# A minibinder for a cyclin-dependent kinase regulatory subunit

The site on this cyclin-dependent kinase regulatory subunit, from Tremellomycetes, posed a mixed chemical problem. Its strands displayed aromatic and aliphatic side chains, while the adjoining loops were rich in carboxylates. A 67-residue helical binder had to cover the greasy surface without stranding polar groups away from water. All structures and binding effects here were model predictions, and experiments might show otherwise.

Target sequence: MSKKTFTAEERRRAIEQFSPKIFYSDRYSDDEWEYRHVILPKQLWKFVPSGVLPEETWRSLGIRQSPGWEMYMRHGPEPHVLLFRRPKDYDLLNPPLSSGARAARRANLQQQLQAQQAH

Starting binder: GLLDRYGFPSPEALAAFLAEFLGNPAQRRRLSEETQREFERIYREVGARVRDPDAVRRRFEAAAARQ

This is the structural model for those sequences.
């Protein structure tokens, strides 16, 4: 990377072009958690902020996965490998109807046309 | 320790991560050769610590089959 800065338009175009190349692992688990990792293509690496990312931030990179996943770790030597986990009983504790209804209602405001929830 | 470096709570979780990653050539290609060798070394080391090595092997094989 010759530069650390980029415009919002450059970021948007790169995400639009390269988000289809994002790799999503299958899920794996221990007794308490489901895990999954996501591998970003090289063309997106410069747009990734440091550290563990909040949900809104990693979704803004074009990552699309169901509700409940939290990024909990980042592989330091390969920072484009993002690690996620979710409680194994997530769907039992968070039935899709109630979760979806709340998410949809929150997303439906003002300049975003009030009516749309897009996850 | 090894678990602390990767933030995994157990040898089983770390082994599952590595089995999923290393079993799939498409995932392996996304790593530098140096990191790939490091993952392979860690995978062998953590394999001695898991309660059910056959489960880890099956995950590796499942990841390979998804090609």
């Amino acid at each position: 990377m010759s530069k650390k800065t980029f415009t919002a338009e450059e970021r948007r175009r790169a995400i639009e072009q390269f988000s289809p190349k994002i790799f999503y692992s299958d899920r794996y688990s221990d007794d308490e958690w489901e895990y999954r990792h996501v591998i970003l293509p090289k063309q997106l690496w410069k747009f990734v902020p440091s550290g563990v990312l909040p949900e809104e931030t990693w979704r803004s990179l074009g990552i699309r996965q169901s509700p409940g996943w939290e990024m909990y770790m980042r592989h330091g030597p390969e920072p484009h490998v993002l690690l996620f986990r979710r409680p194994k009983d997530y769907d039992l504790l968070n039935p899709p109807l109630s979760s979806g209804a709340r998410a949809a209602r929150r997303a439906n405001l003002q300049q975003q046309l009030q009516a749309q929830q897009a996850h | 320790g090894l678990l602390d470096r990767y933030g995994f709570p157990s040898p089983e979780a770390l082994a599952a991560f590595l089995a999923e990653f290393l079993g799939n050539p498409a995932q392996r290609r996304r790593l530098s050769e140096e990191t790939q060798r490091e993952f392979e070394r860690i995978y062998r080391e953590v394999g001695a610590r898991v309660r059910d090595p056959d489960a880890v092997r099956r995950r590796f094989e499942a990841a390979a089959a998804r090609q």

Every mutation was on the binder, and each design was made from, and compared with, the best design so far.

## The contacts around target Tyr28 and Phe23

The first design combined Ala16Ile, Asn24Phe and Ala26Met. Ala16 had rested against target Tyr28, while Asn24 and Ala26 only grazed target Phe23. Once these mutations were in place, the binder was predicted to bind far more loosely. No reliable complex emerged. Isoleucine may have crowded Tyr28, but its effect could not be separated from the others.

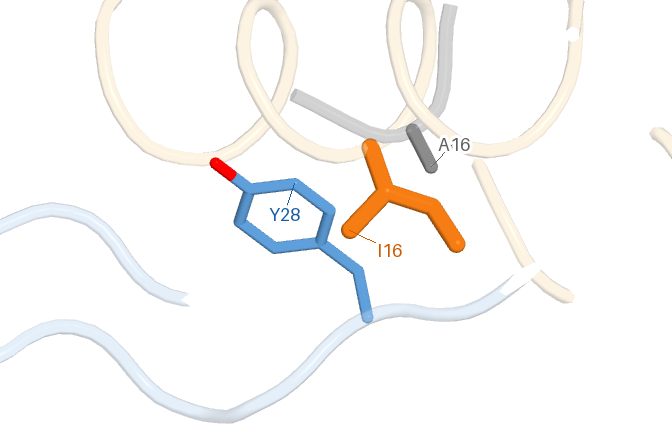
Ala16Ile beside target Tyr28, with the old side chain gray, the new one orange and target residues blue. The close-ups each come from a single predicted structure, whose polar contacts are dashed; the text follows the consensus of the predictions, so the two can differ.

Glu20Leu and Gln27Glu came next. Glu20 had touched target Ser25, Asp26, Tyr28 and His37, hydrogen-bonding to the Asp26 backbone. Gln27 had lain against target Phe23 and Ile39 and hydrogen-bonded to His37. When the pair was introduced into the starting binder, predicted binding declined. The binder's placement was too uncertain to show why.

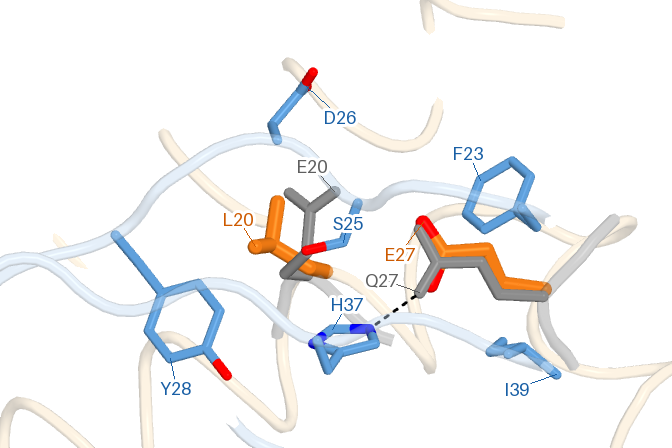
Glu20Leu and Gln27Glu among target Phe23, Asp26, Tyr28, His37 and Ile39.

The same Glu20Leu and Gln27Glu were then joined by Leu31Val, at a loop residue that touched target Glu78. All told, this design was predicted to bind more strongly, and all three mutations were carried forward. Leu20 met target Asp26, Tyr28 and His37, Glu27 and Val31 kept their predecessors' partners, and binder Ser10 gained a hydrogen bond to target Asp30. Only valine distinguished this design from the previous one, so the shorter side chain may have helped the altered binder seat itself.

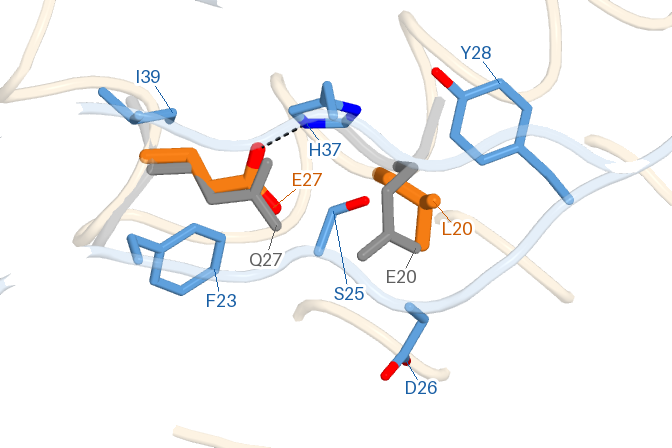
Glu20Leu and Gln27Glu in the Val31 design, with target Phe23, Asp26, Tyr28, His37 and Ile39.

Ala16Gly removed the helix 2 methyl group that met target Tyr28. Set against the best design so far, its computed binding was superior, and glycine was kept. Gly16 hardly reached Tyr28, but binder Phe8, Glu12 and Phe17 picked up contacts with target Met73, Asp30 and Val81, respectively. Glycine usually costs helix stability, yet here the extra room probably let neighboring residues settle closer.

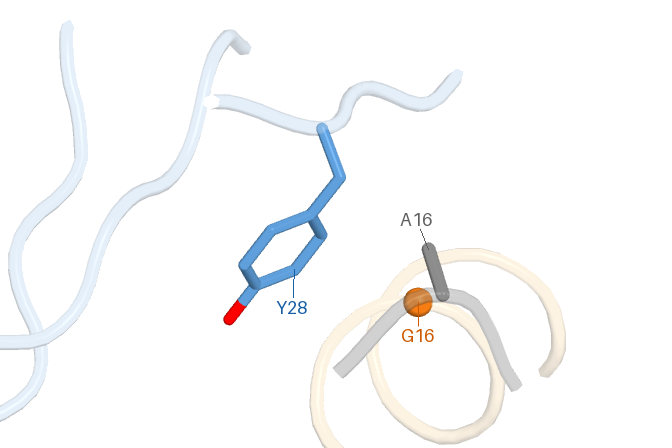
Ala16Gly next to target Tyr28.

## The strand face and its borders

Phe8Tyr, Arg30Leu and Arg66Ala were made together. Phe8 had covered target Met73 and Leu83, Arg30 had touched target Ile39 and hydrogen-bonded to its backbone and that of Lys21, and Arg66 had formed a salt bridge with target Asp26. With these mutations, predicted binding went down. Tyr8 kept the same partners, but Leu30 lost those hydrogen bonds and Ala66 made no lasting contact. Losing the arginines' polar interactions was a plausible cause.

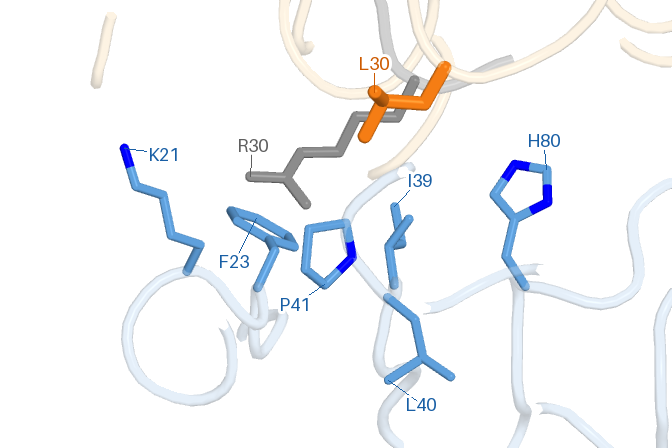
Arg30Leu near target Lys21, Phe23, Ile39 and His80.

Phe17Arg and Phe39Tyr changed two aromatic residues. Phe17, in helix 2, had sat among target Tyr28, His37, Val81 and Leu83, and Phe39, in helix 4, against target His75. Once both were replaced, the binder was expected to hold the target much more loosely. It found no dependable docking position, most likely because burying arginine's charge on that largely nonpolar patch was costly.

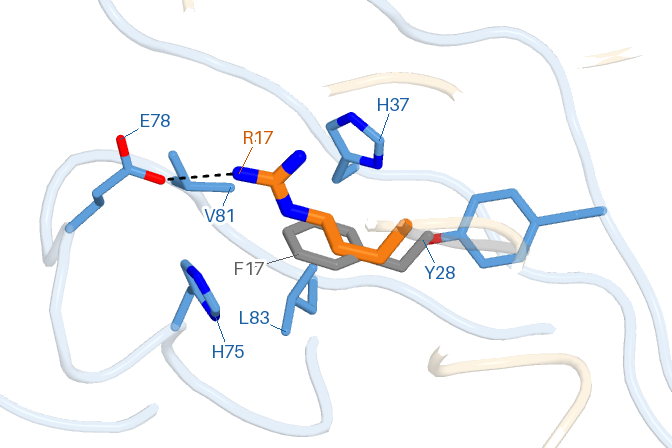
Phe17Arg with target Tyr28, His37, Val81 and Leu83.

Another design carried Glu27Phe, Ser32His and Arg66Tyr. Glu27 had hydrogen-bonded to target His37 and Ser32 to target Glu78, while Arg66 paired with target Asp26. When the three were introduced, modelled binding declined sharply. His32 preserved the bonds to Glu78, but Phe27 kept only the packing against target Phe23 and Ile39, and Tyr66 scarcely reached Asp26. The rings apparently could not make up for the lost hydrogen bond and salt bridge.

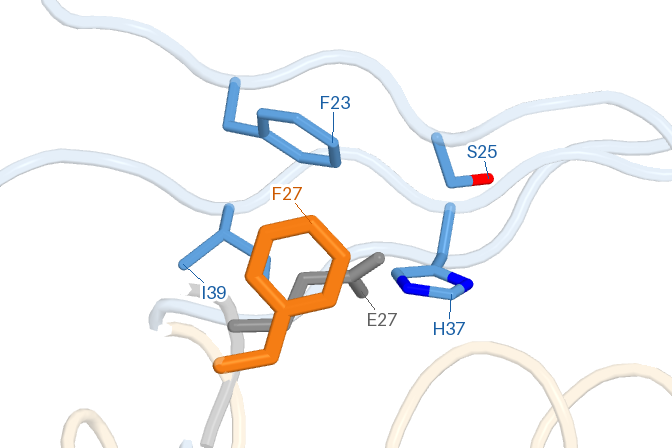
Glu27Phe beside target Phe23, Ser25, His37 and Ile39.

Gly16Ala, Phe21Leu and Glu27Phe followed. Gly16 had skimmed target Tyr28, Phe21 had covered target His37, Ile39 and Val81, and Glu27 had bonded to His37. Overall, the design was predicted to bind far more weakly. No trustworthy complex formed, although restoring the methyl at 16 and removing the polar group at 27 were both reasonable suspects.

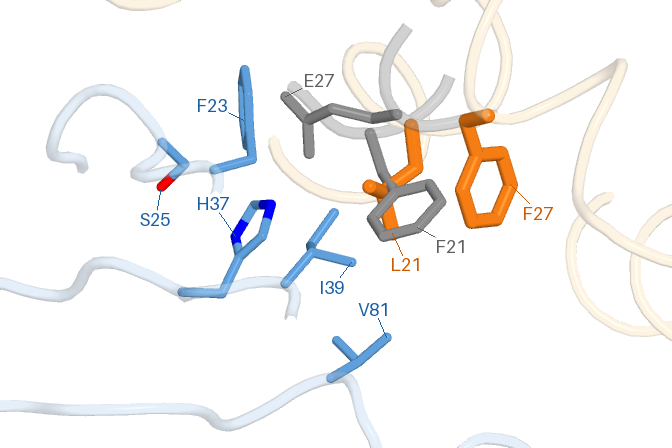
Glu27Phe and Phe21Leu laid onto the earlier design's pose, with target Phe23, His37, Ile39 and Val81.

Glu12Lys and Asn24Phe altered the edges, where Glu12 had touched target Asp30 and Asn24 had brushed target Phe23. Compared with the best design so far, predicted binding was greatly inferior. Lys12 formed a salt bridge with target Asp31, and Phe24 made only a glancing contact. Meanwhile, binder Arg59 left target Tyr28 and binder Arg66 lost its bridge to target Asp26, which may have outweighed the new charge pair.

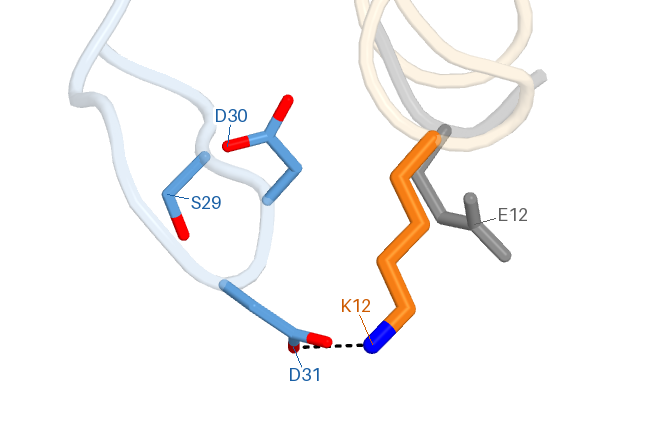
Glu12Lys by target Ser29, Asp30 and Asp31.

Phe21Met was paired with Glu33Pro. Phe21 had lain across target His37, Ile39 and Val81, whereas Glu33, in helix 4, had no regular partner. With this pair on the binder, computed binding went up, and both were carried forward. Met21 retained His37 and Ile39, and Pro33 stayed off the interface, so the contacts did not explain the gain. Flexible methionine may have fitted more easily, or proline may have steadied the start of its helix.

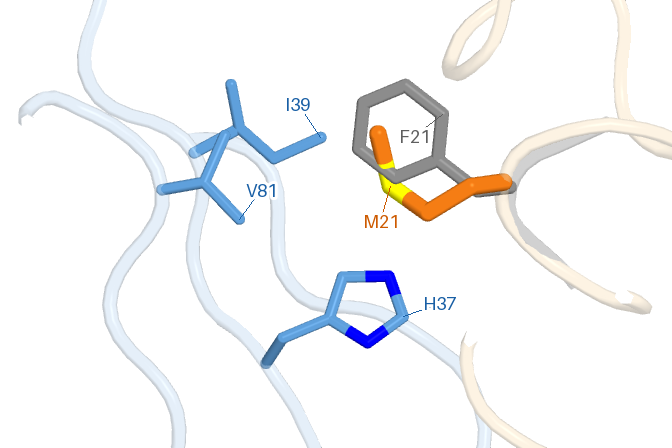
Phe21Met with target His37, Ile39 and Val81.

Glu12His and Arg30Ile were tried next. Glu12 had adjoined target Asp30, and Arg30 had leaned on target Phe23 and Ile39, its backbone hydrogen-bonding to target His80. Once these changes were made, the modelled binder bound much more loosely. His12 still met Asp30, but Ile30 kept only Ile39, and binder Ser32 lost its bonds to target Glu78. A β-branched residue in helix 3 may have disturbed the following loop.

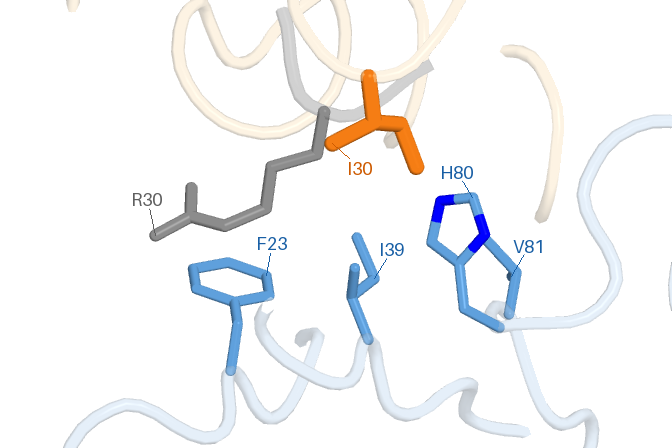
Arg30Ile near target Phe23, Ile39, His80 and Val81.

## The target loop from Ser25 to Asp31

Leu20Phe and Arg59Glu both faced this loop. Leu20 had contacted target Asp26, Tyr28 and His37, while Arg59, in helix 5, lay on Tyr28 and hydrogen-bonded to the backbone of target Arg27. When they were introduced, predicted binding fell steeply. The complex was poorly defined, but a new carboxylate near an acidic loop and a bulkier residue at 20 could each have contributed.

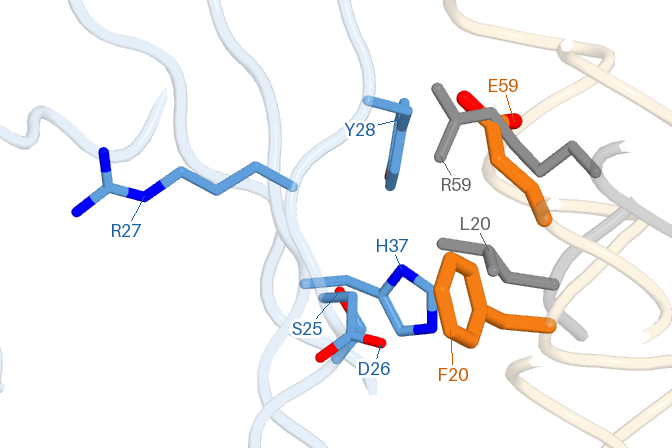
Leu20Phe and Arg59Glu around target Asp26, Arg27, Tyr28 and His37.

Leu20Pro and Glu27Lys replaced two neighbors of target His37, the first packed against it and the second hydrogen-bonded to it. Taken together, they gave a design expected to bind far more weakly. It had no convincing bound arrangement. Proline may have distorted helix 2, and lysine could not accept a hydrogen bond as glutamate could.

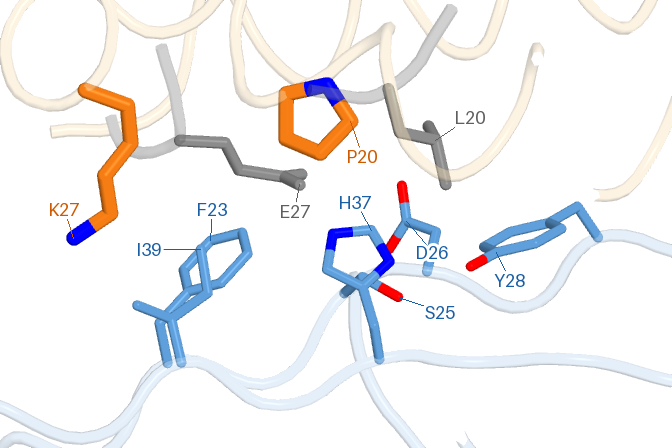
Leu20Pro and Glu27Lys among target Phe23, Asp26, Tyr28, His37 and Ile39.

Leu20Glu alone restored the starting residue where leucine had met target Asp26, Tyr28 and His37. Set against the best design so far, its predicted binding was about the same, and leucine stayed. Glu20 reached the same partners despite bringing a like charge close to Asp26. This suggested that fit mattered more than charge here.

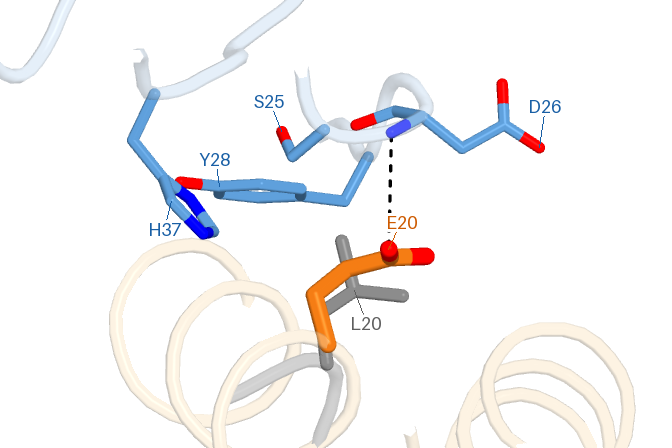
Leu20Glu beside target Ser25, Asp26, Tyr28 and His37.

Tyr6Gln, Leu20Tyr and Arg51Tyr spanned the interface. Tyr6 had touched target His75, Leu20 had bridged target Asp26, Tyr28 and His37, and Arg51 had formed a salt bridge with target Asp31. With these mutations, computed binding was far down. The binder shifted, Gln6 left His75 and Tyr20 missed His37. Tyr51 found target Tyr28 and Ser29, but binder Arg59 and Arg66 lost their polar links to the loop, suggesting that the added rings fitted only at the expense of existing contacts.

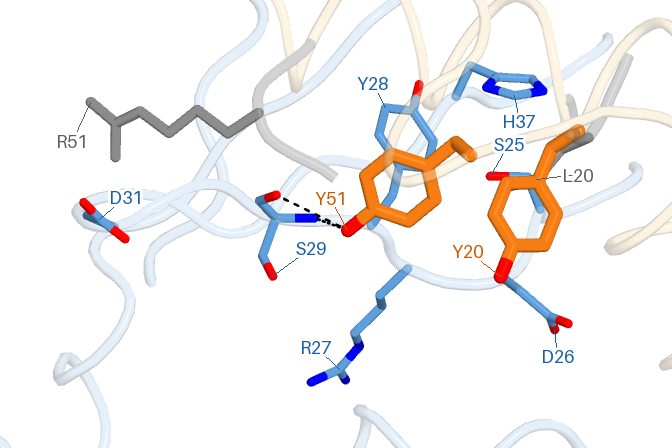
Leu20Tyr and Arg51Tyr with target Asp26, Tyr28, Ser29, Asp31 and His37.

## The surface around target Tyr35, Met73 and Leu83

Phe8Gly, Ser10Ala and Arg59Ala shortened three side chains. Phe8 had covered target Met73 and Leu83, Ser10 had hydrogen-bonded to target Asp30, and Arg59 had held target Arg27 and Tyr28. Once they were trimmed, the binder was predicted to bind more loosely. Gly8 and Ala59 made no persistent contact, and Ala10 touched Asp30 without a hydrogen bond. Lost packing and lost polar bonds could both have mattered.

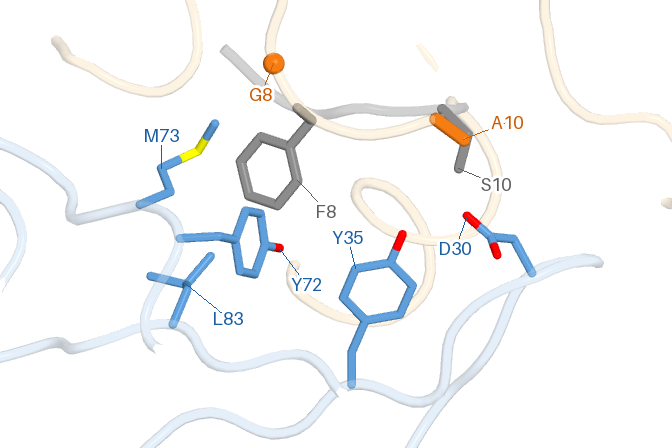
Ser10Ala and Phe8Gly near target Asp30, Tyr35, Met73 and Leu83.

Phe8Thr came with Ala13Ser and Arg30Trp. Phe8 had rested on target Met73 and Leu83, Ala13 on target Tyr35, and Arg30 on target Phe23 and Ile39. When these were introduced, modelled binding declined. Ser13 kept Tyr35 and Trp30 exchanged Phe23 for packing on target Trp45 and His80, but Thr8 lost its partners. Tryptophan's new contacts perhaps could not offset the uncovered hydrophobic patch.

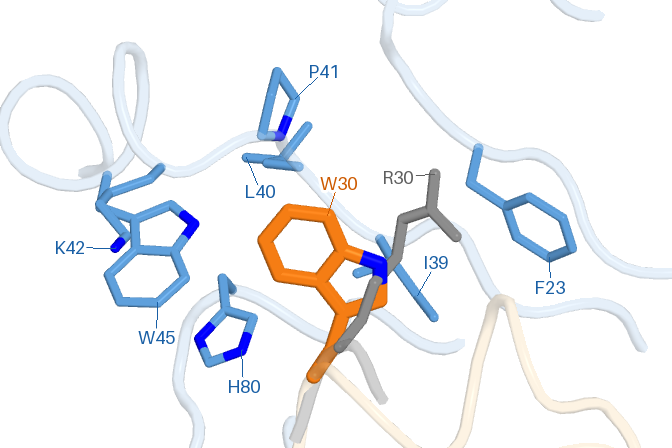
Arg30Trp among target Phe23, Ile39, Trp45 and His80.

Gly16Phe, Phe17Leu and Thr35Lys were combined. Gly16 had just reached target Tyr28, Phe17 had nestled among target Tyr28, His37, Val81 and Leu83, and Thr35 had hydrogen-bonded to target Glu78. All told, the design was predicted to bind much more weakly. It could not be placed reliably. Crowding at 16 would fit the earlier preference for glycine, though the other mutations may have shared the blame.

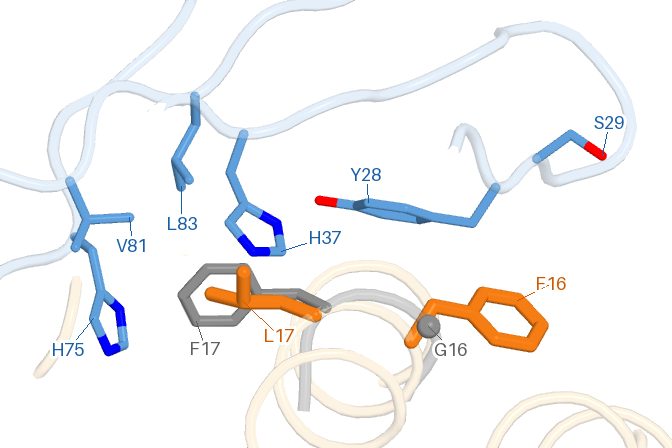
Phe17Leu and Gly16Phe with target Tyr28, His37, Val81 and Leu83.

Gly7Phe, Glu12Lys and Ala13Met changed residues that had, respectively, grazed target Met73 and touched target Asp30 and Tyr35. Against the best design so far, computed binding was far inferior. Phe7 added little contact, Lys12 paired with target Asp31, and Met13 extended to target Tyr28. Binder Arg51 and Arg59 lost those very partners, suggesting that the new side chains displaced them.

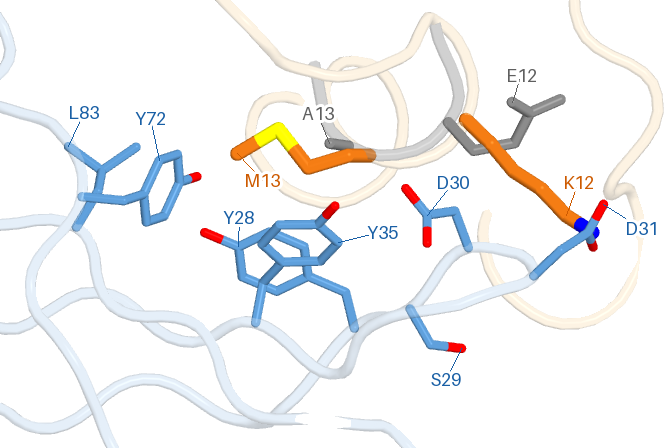
Ala13Met and Glu12Lys beside target Tyr28, Asp30, Asp31 and Tyr35.

## The whole interface

The best design overall carried Ala16Gly, Glu20Leu, Phe21Met, Gln27Glu, Leu31Val and Glu33Pro. It was predicted to bind far better than the starting binder, with a confidently modelled interface.

Final binder: GLLDRYGFPSPEALAGFLALMLGNPAERRRVSPETQREFERIYREVGARVRDPDAVRRRFEAAAARQ

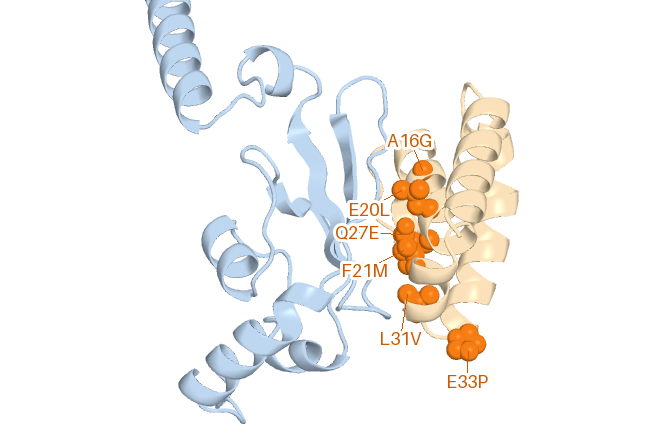
The final complex, with the target pale blue, the binder pale orange and side chains that differ from the start as orange spheres.

The predictions favored hydrophobic cover for the target's strands, supplied by binder Phe8, Phe17 and Met21, with glycine at 16 beside target Tyr28. Binder position 20 accepted leucine or glutamate, position 27 appeared to suit a hydrogen-bond partner for target His37, and valine outperformed leucine at 31 where they were compared. Around this center, binder Ser10, Arg51, Arg59 and Arg66 held the acidic loop, Arg30 lay on target Phe23 and Ile39, and Ser32 and Thr35 bonded to target Glu78.

The predictions disfavored designs with bulk at binder position 16, charge at 17, rings or proline at 20, small residues at 8, or replacements for the interface arginines. Most of those mutations came in groups, so their individual costs remained uncertain. Both Lys12 designs also suggested caution with new salt bridges, since each gained one, lost another and was predicted to bind far worse.